# Fitting a minibinder to glutaredoxin

A proline, its rigid ring set in a surface loop, is the landmark of this binding site on glutaredoxin. The binder is a helical protein of 92 residues.

Target sequence: MAVMQQIQAEVDRYPLVLFMKGTPQYPMCGFSSRAVQALMAAGAVTLRTVNVLEEPEIRANLPRFSNLPTFPQLFINGELIGGCDIVMELFESGELKRIVEEATQG

Starting binder sequence: SNEFEKFDESPAGYKGQFNFIAENILKAVKDEKDREKFAKKLEKIISLVKLSKEQAEKVFQALGAAFYYVKKNDIKTADQKFDKLIKFLEAN

Backbone model:
């Protein structure tokens, strides 16, 4: 499967997808750590994470897919929300919790 | 394009990615006058930034936040993100 199709499948299959450096248990960068912690605190219990350090082709190609060259990257229902700055802003305002609840209500 | 091409983390690669995200931000702006305003601000941002790896991460996180608001057609908030980034770059 071409890597762009693989990325598209990840963001389409799961309502919440975080491409990050490391894992939720072992984040490998401060930005990834803050973003995943904020998502967990906002109730993202069904968060799909992709460790780009273990997926070098995804790491290399996600910037062209999303138009954002940095990590982490949060997708909700197939749409790029953004990186650590916007995740933290939405978390601090309380809006991230509402977005996560809406995306996971079914 | 080549699906095996890797992102270049050098200063030249970050400059290329800046141009790429800037083009996509501008394409998402609906109003021609707002697009022209944002184009000028993006040109100012690139002229102020040194595009080291450390500075690039801060710049791109801010551009990603602005892009989020442009996609929501919240032009005022996107504009504030650009102005805040410009102030930061001018002070540093």
């Amino acid at each position: 499967m071409a890597v762009m199709q693989q990325i598209q499948a990840e963001v389409d299959r799961y309502p919440l997808v975080l491409f990050m450096k490391g894992t939720p248990q072992y984040p490998m960068c401060g930005f990834s750590s803050r973003a995943v912690q904020a998502l967990m605190a906002a109730g993202a219990v069904t968060l799909r994470t992709v460790n780009v350090l273990e997926e070098p082709e995804i790491r290399a190609n996600l910037p062209r897919f999303s138009n954002l060259p940095t990590f982490p990257q949060l997708f909700i229902n197939g749409e790029l929300i953004g990186g650590c700055d916007i995740v933290m802003e939405l978390f601090e305002s309380g809006e991230l919790k509402r977005i996560v609840e809406e995306a996971t209500q079914g | 394009s080549n699906e095996f091409e890797k992102f270049d983390e050098s200063p030249a690669g970050y400059k290329g990615q800046f141009n790429f995200i800037a083009e996509n931000i501008l394409k998402a702006v609906k109003d021609e006058k707002d697009r022209e305003k944002f184009a000028k601000k993006l040109e100012k941002i690139i002229s102020l930034v040194k595009l080291s790896k450390e500075q690039a991460e801060k710049v791109f996180q801010a551009l990603g936040a602005a892009f989020y608001y442009v996609k929501k057609n919240d032009i005022k908030t996107a504009d504030q993100k650009f102005d805040k980034l410009i102030k930061f770059l001018e002070a540093n």

That proline is target Pro69, and its loop meets binder helices 1, 2 and 4. Helix 4 also covers a nonpolar patch formed by target Ile81, Ile86 and Leu90. All structures and outcomes here are computed predictions, untested by experiment.

Mutations always refer to the binder. Each variant is made from, and compared with, the best design so far, called the working design.

## 1. Tyr69Ser

Is predicted binding stronger or weaker with Tyr69Ser?

Result: Neither; it is about equal, so the working design stays. Binder Tyr69 rests against target Ile86 and hydrogen bonds to target Glu89. Serine is much shorter, but the variant cannot be placed reliably, and the contacts do not explain the tie.

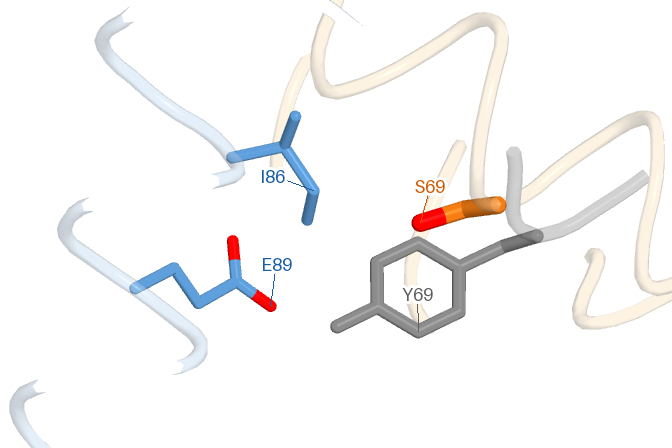
Tyr69Ser, with the old side chain in gray, the new one in orange, and target Ile86 and Glu89 in blue. Each close-up shows one of several predicted models, with close polar atoms joined by dashes; the discussion ignores those that don't recur across predictions.

## 2. Gln17Met

Does Gln17Met weaken predicted binding?

Result: No, it looks unaffected. On helix 2, binder Gln17 touches target Pro69, while the flexible, nonpolar methionine also reaches target Pro63 and Asn67. The wider contact brings no clear gain, and glutamine stays.

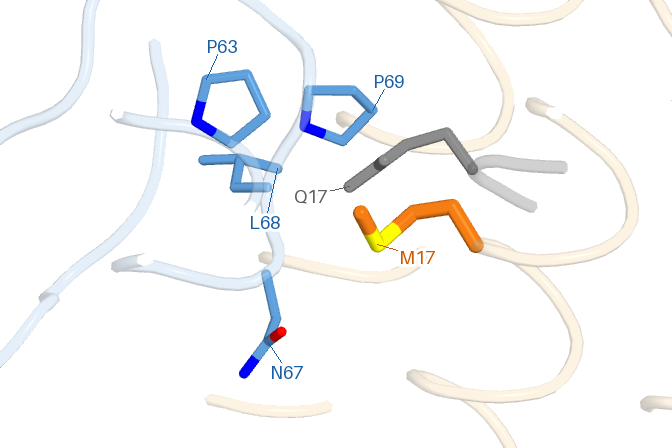
Gln17Met beside target Pro63, Asn67 and Pro69.

## 3. Ser1Glu

Is Ser1Glu expected to improve, impair or maintain binding?

Result: It likely maintains it. Binder Ser1, at the tip of the chain, has no lasting contact with the target, which may explain the tolerance. The variant's placement is uncertain, and serine is kept.

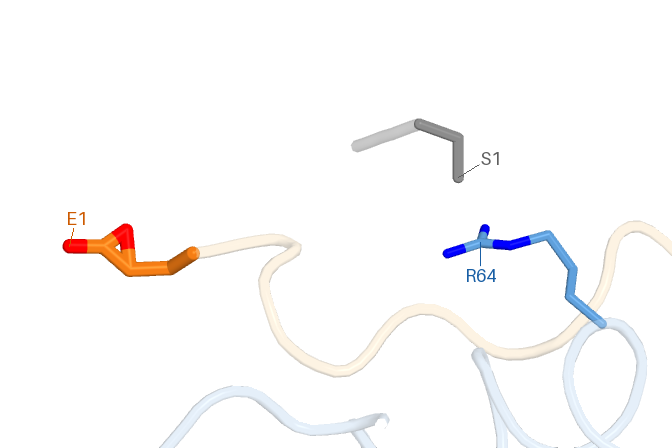
Ser1Glu near target Arg64, with the variant laid onto the earlier pose.

## 4. Glu3Asp and Glu9Leu

Do Glu3Asp and Glu9Leu leave predicted binding intact?

Result: No, they impair it and are dropped. On helix 1, binder Glu3 has no steady partner, whereas binder Glu9 forms a salt bridge with target Arg59. Leucine cannot pair with a charge, a plausible cost, but with paired mutations and no reliable pose the cause stays open.

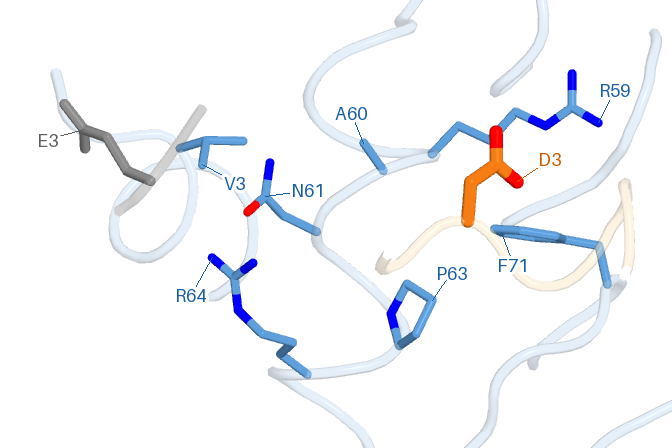
Glu3Asp overlaid on the earlier pose, with target residues including Arg59, Ala60 and Arg64.

## 5. Lys81Gln

Were the binder to carry Lys81Gln, how would it fare against the target?

Result: Worse than the working design, by prediction. Binder Lys81, on helix 5, forms a salt bridge with target Glu89. The new geometry is uncertain, but glutamine is neutral, suggesting that the positive charge matters. Lysine stays.

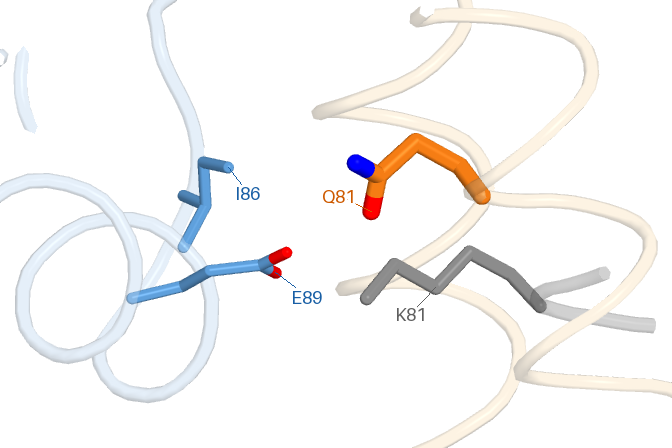
Lys81Gln beside target Ile86 and Glu89.

## 6. Phe4Glu

Does Phe4Glu reduce predicted binding?

Result: No, binding holds, and the working design is unchanged. Neither residue makes steady target contact from this spot on helix 1, which probably explains why a charge can replace an aromatic ring.

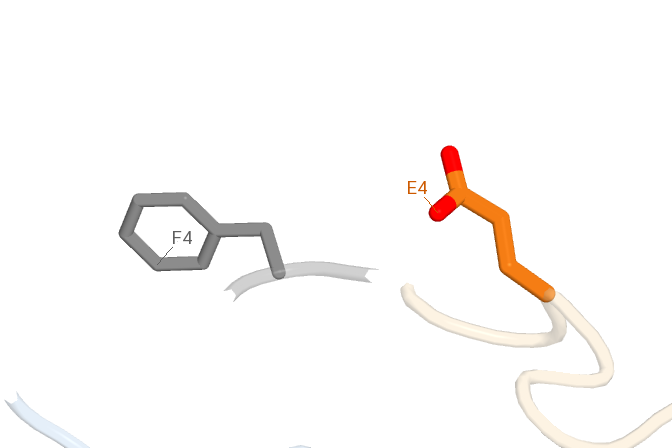
Phe4Glu, with the old binder laid onto the new pose and no target residue near enough to draw.

## 7. Ser1Asp and Gln61Glu

Is predicted binding stronger or weaker with Ser1Asp and Gln61Glu?

Result: Weaker, so neither is kept. Binder Ser1 lies off the interface, while binder Gln61, on helix 4, sits against target Phe31 and Asp85. Glutamate might repel that aspartate, although the variant has no dependable pose and neither mutation is tested alone.

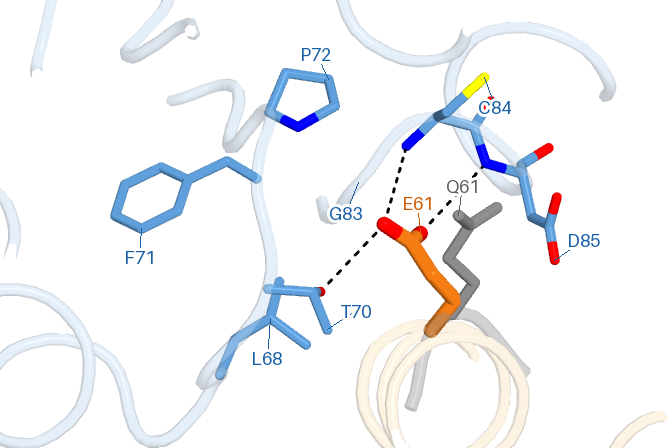
Gln61Glu among target residues including Thr70, Phe71, Cys84 and Asp85.

## 8. Ala65Trp and Tyr68Trp

Do Ala65Trp and Tyr68Trp weaken predicted binding?

Result: Yes, they do, and both are dropped. Binder Ala65 touches target Ile86, and binder Tyr68 covers target Ile81, Ile86 and Leu90. Tryptophan suits nonpolar surfaces, but two on neighboring helical turns may overcrowd this one. No trustworthy pose is available to confirm that.

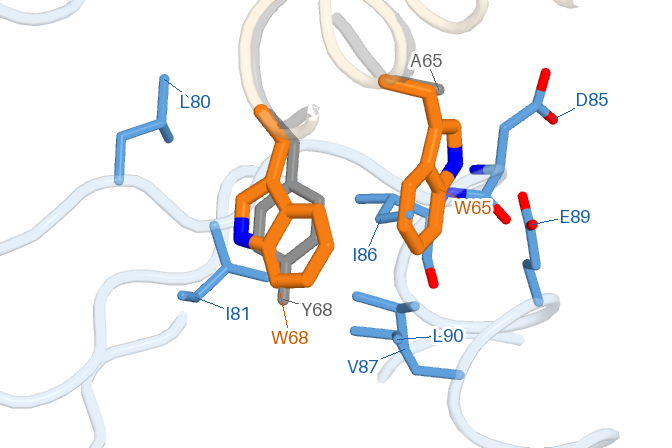
Ala65Trp and Tyr68Trp overlaid on the earlier pose, near target Ile81, Ile86 and Leu90.

## 9. Gln61Arg and Lys81Asn

Are Gln61Arg and Lys81Asn expected to improve, impair or maintain binding?

Result: They likely impair it and are set aside. Arginine needs more room than binder Gln61 takes beside target Phe31 and Asp85, and asparagine cannot reproduce the salt bridge to target Glu89. The pose is unresolved, but variant 5 suggests that losing the lysine could be enough.

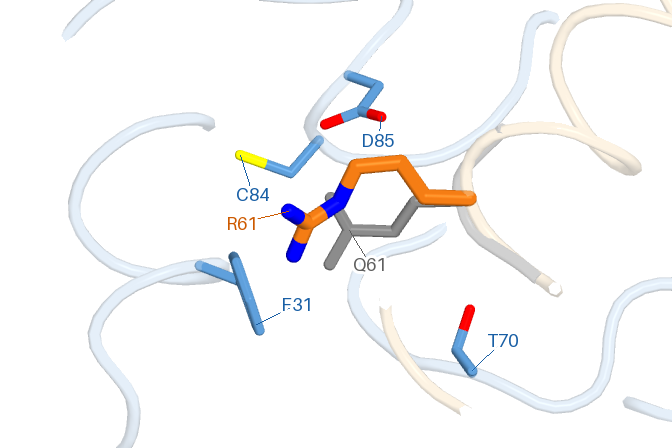
Gln61Arg overlaid on the earlier pose, with target Phe31, Thr70, Cys84 and Asp85.

## 10. Ile21Val and Phe67Val

Do Ile21Val and Phe67Val leave predicted binding intact?

Result: Yes, essentially untouched. Binder Ile21 leans on target Asn67, which the shorter valine only grazes, and binder position 67 has no steady contact either way. Binder Lys71 also loses its hydrogen bond to the backbone of target Leu80, at no evident net cost. The working design stays.

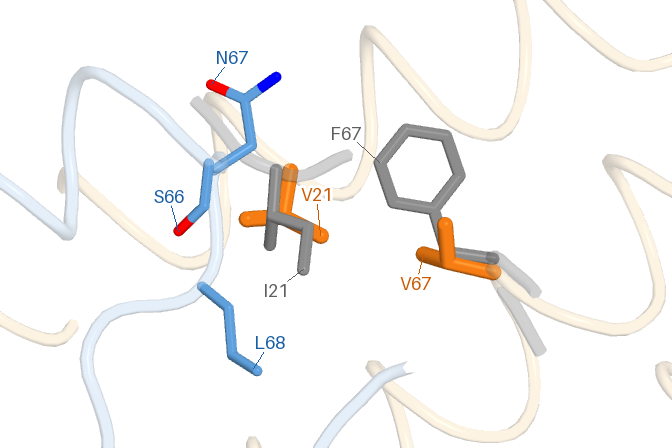
Ile21Val and Phe67Val near target Ser66, Asn67 and Leu68.

## 11. Lys71Arg

Were the binder to carry Lys71Arg, how would it fare against the target?

Result: Far better, by prediction, and this becomes the working design. From helix 4, lysine hydrogen bonds to the backbone of target Leu80. Arginine bonds to the backbones of both target Leu80 and Ile81 and lies against that leucine, probably because its broad guanidinium group can donate in several directions.

The pose also shifts, bringing binder Phe20 onto target Pro63 and Pro69, and binder Ile21 onto target Pro69. Part of the gain may come from this reseating.

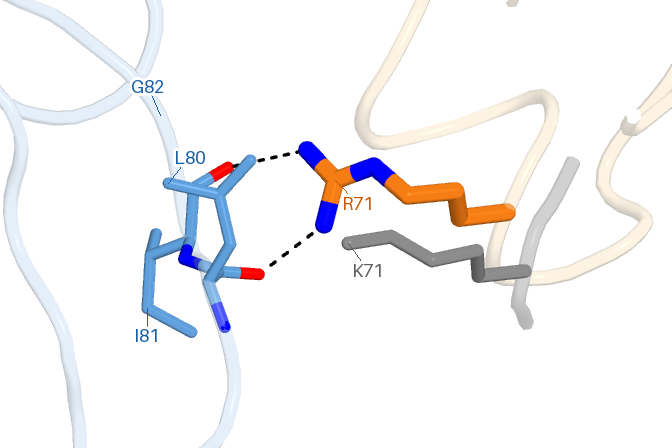
Lys71Arg beside target Leu80, Ile81 and Gly82.

## 12. Glu5Arg and Phe67Leu

Do Glu5Arg and Phe67Leu reduce predicted binding?

Result: Yes, greatly, and both are dropped. In the shifted working design, binder Glu5 brushes target Ala60 and Arg64, and binder Phe67 rests on target Asn67. Repulsion between arginines or loss of the ring could be responsible, but the variant's contacts cannot be established.

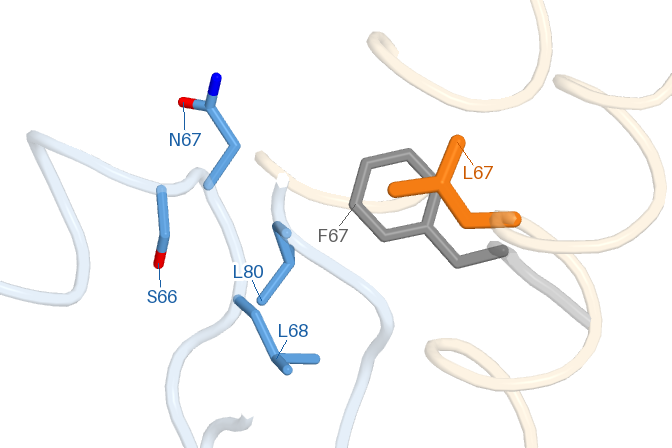
Phe67Leu with target Ser66, Asn67, Leu68 and Leu80.

## 13. Gly64Met and Tyr69Lys

Is predicted binding stronger or weaker with Gly64Met and Tyr69Lys?

Result: Much weaker, so neither is kept. Binder Gly64 grazes target Leu68, while binder Tyr69 contacts target Ile86 and hydrogen bonds to target Glu89. Methionine may not fit where glycine does, though no reliable pose shows this. Losing tyrosine could also matter, since the tie in variant 1 precedes the pose shift.

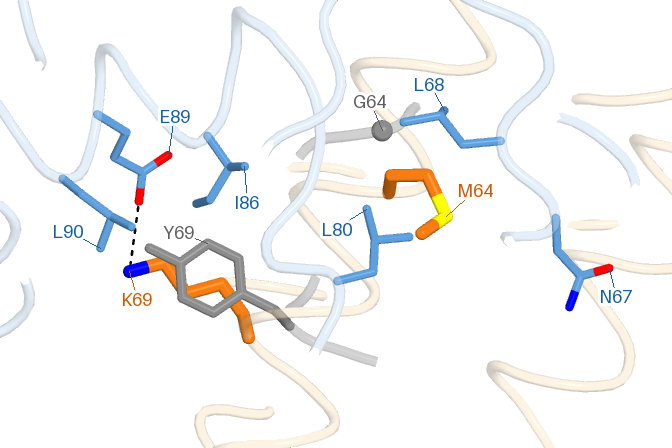
Gly64Met and Tyr69Lys near target Leu68, Ile86 and Glu89.

## 14. Asn24Gln and Glu54Thr

Do Asn24Gln and Glu54Thr weaken predicted binding?

Result: Yes, they do, and the working design stays. Binder Asn24, on helix 2, hydrogen bonds to the backbone of target Asn67. The longer glutamine still touches that residue but loses the bond. This seems the likelier cause, as binder position 54 has no steady contact before or after.

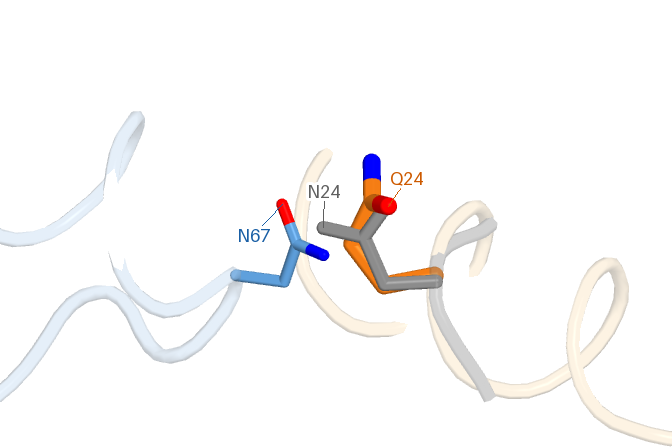
Asn24Gln beside target Asn67.

## 15. Glu3Pro and Gln17Tyr

Are Glu3Pro and Gln17Tyr expected to improve, impair or maintain binding?

Result: They likely impair it severely and are dropped. Proline loses the backbone hydrogen bond that binder Glu3 now makes with target Arg64, while tyrosine keeps glutamine's contact with target Pro69.

Elsewhere, binder Phe20 leaves target Pro69, binder Glu57 leaves target Phe31, and binder Asn24 loses its bond to target Asn67. A new hydrogen bond from binder Gln61 to the backbone of target Asp85 apparently cannot compensate.

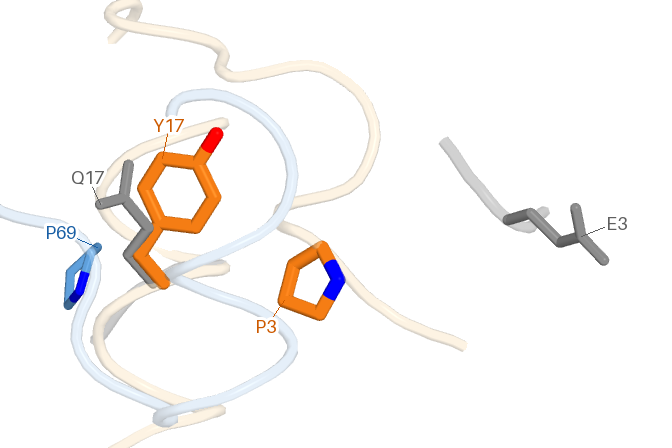
Glu3Pro and Gln17Tyr with target Pro69, the old binder laid onto the new pose.

## 16. Ile21Leu and Ser52Asp

Do Ile21Leu and Ser52Asp leave predicted binding intact?

Result: Yes, and they improve it, so both join the working design. Leucine rests on target Pro69 as isoleucine does, and binder loop position 52 stays off the interface. Binder Glu5 gains a salt bridge with target Arg59, which may help, but the contacts do not show which mutation is responsible.

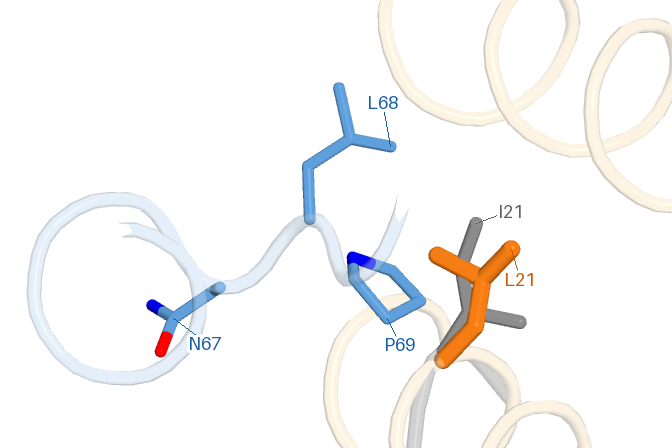
Ile21Leu beside target Asn67, Leu68 and Pro69.

## 17. Asp8Leu and Phe60Leu

Were the binder to carry Asp8Leu and Phe60Leu, how would it fare against the target?

Result: Better, by prediction, and both are carried forward. Binder Asp8 has no steady contact, whereas its replacement grazes target Arg59, against which binder Phe4 now settles too. Binder position 60 touches target Thr70 with either side chain. Closer seating of helix 1 or an easier fit on helix 4 could explain the gain.

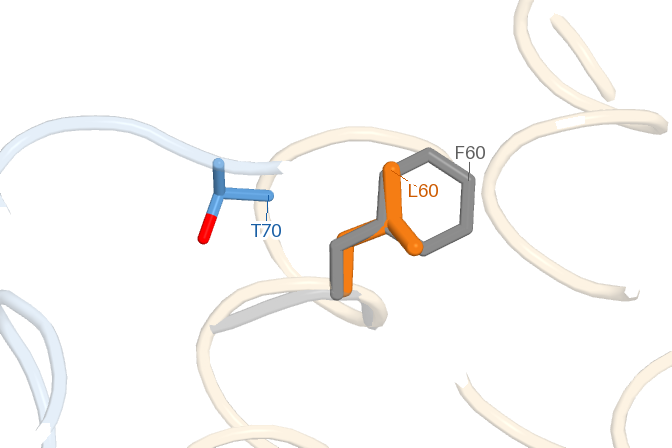
Phe60Leu beside target Thr70.

## 18. Lys58Phe and Arg71His

Do Lys58Phe and Arg71His reduce predicted binding?

Result: Yes, they reduce it and are dropped. Binder position 58 only skims target Phe31 and Asp85 in either form. The shorter histidine loses arginine's hold on target Leu80 and Ile81, the more probable cause given variant 11.

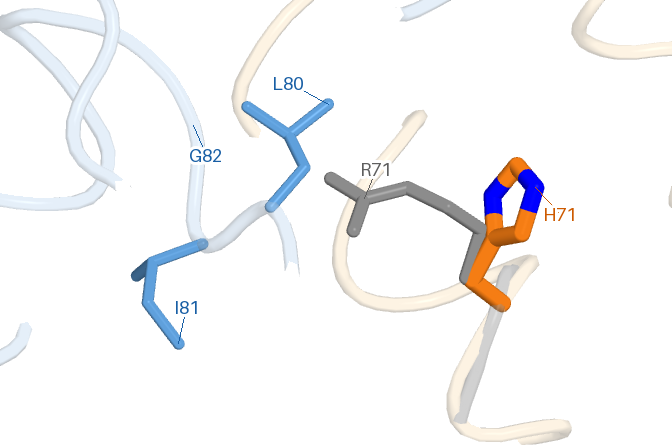
Arg71His with target Leu80, Ile81 and Gly82.

## 19. Gln61Tyr

Is predicted binding stronger or weaker with Gln61Tyr?

Result: Weaker, so glutamine stays. Binder Gln61 now hydrogen bonds to the backbones of target Phe71 and Cys84. Tyrosine touches more of the target but keeps only the bond to Phe71. Binder Ala62 also loses its backbone hydrogen bond to target Asp85, and binder Phe4 leaves target Arg59. Well-placed polar groups seem to matter more here than bulk.

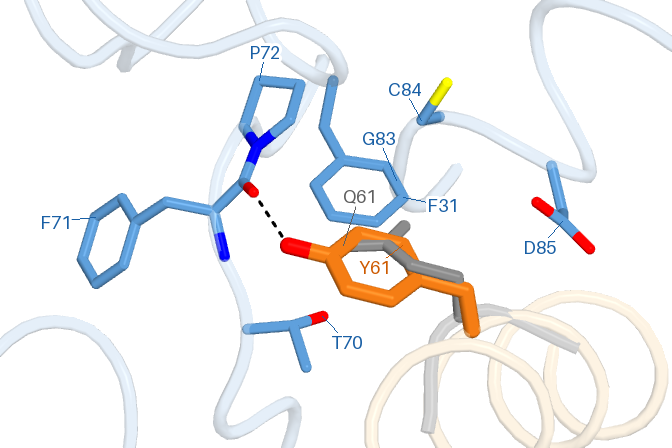
Gln61Tyr among target Phe31, Thr70, Phe71, Cys84 and Asp85.

## What this target wants from a binder

The best design is variant 17, which carries Asp8Leu, Ile21Leu, Ser52Asp, Phe60Leu and Lys71Arg. Its predicted binding is far better than the starting binder's, and its interface is modelled with confidence.

Final binder sequence: SNEFEKFLESPAGYKGQFNFLAENILKAVKDEKDREKFAKKLEKIISLVKLDKEQAEKVLQALGAAFYYVRKNDIKTADQKFDKLIKFLEAN

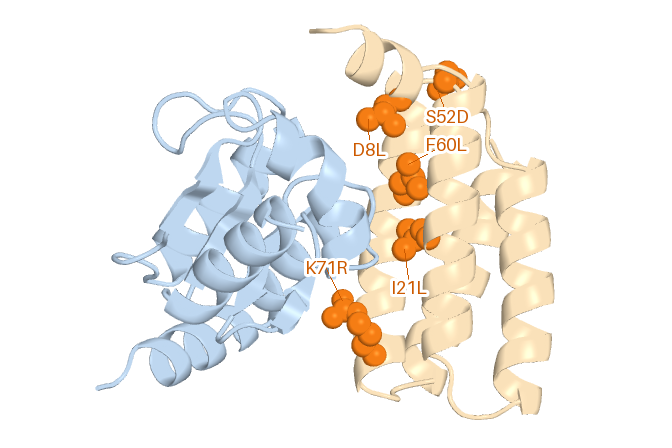
The whole final complex, with the target pale blue, the binder pale orange and side chains that differ from the start as orange spheres.

The predictions favor side chains that hydrogen bond to the target's backbone. The clearest is binder Arg71, reaching target Leu80 and Ile81. Binder Gln61 does the same for target Phe71 and Cys84, and binder Asn24, with less direct evidence of its value, for target Asn67.

They also favor opposite charges, with binder Lys81 facing target Glu89 and, more tentatively, binder Glu5 facing target Arg59. Nonpolar packing completes the modelled interface: binder Phe20 and Leu21 on target Pro69, binder Leu60 on target Thr70, and the binder's small Ala65 and aromatic Tyr68 on target Ile86.

The predictions disfavor neutralizing binder Lys81 or putting tyrosine at binder position 61. Paired mutations add less certain warnings for the binder: avoid a charge at 61, histidine at 71, arginine at 5, extra bulk at 64, 65 and 68, and proline at 3 together with tyrosine at 17. Overall, they favor preserving the bonds to the target's backbone over simply touching more of its surface.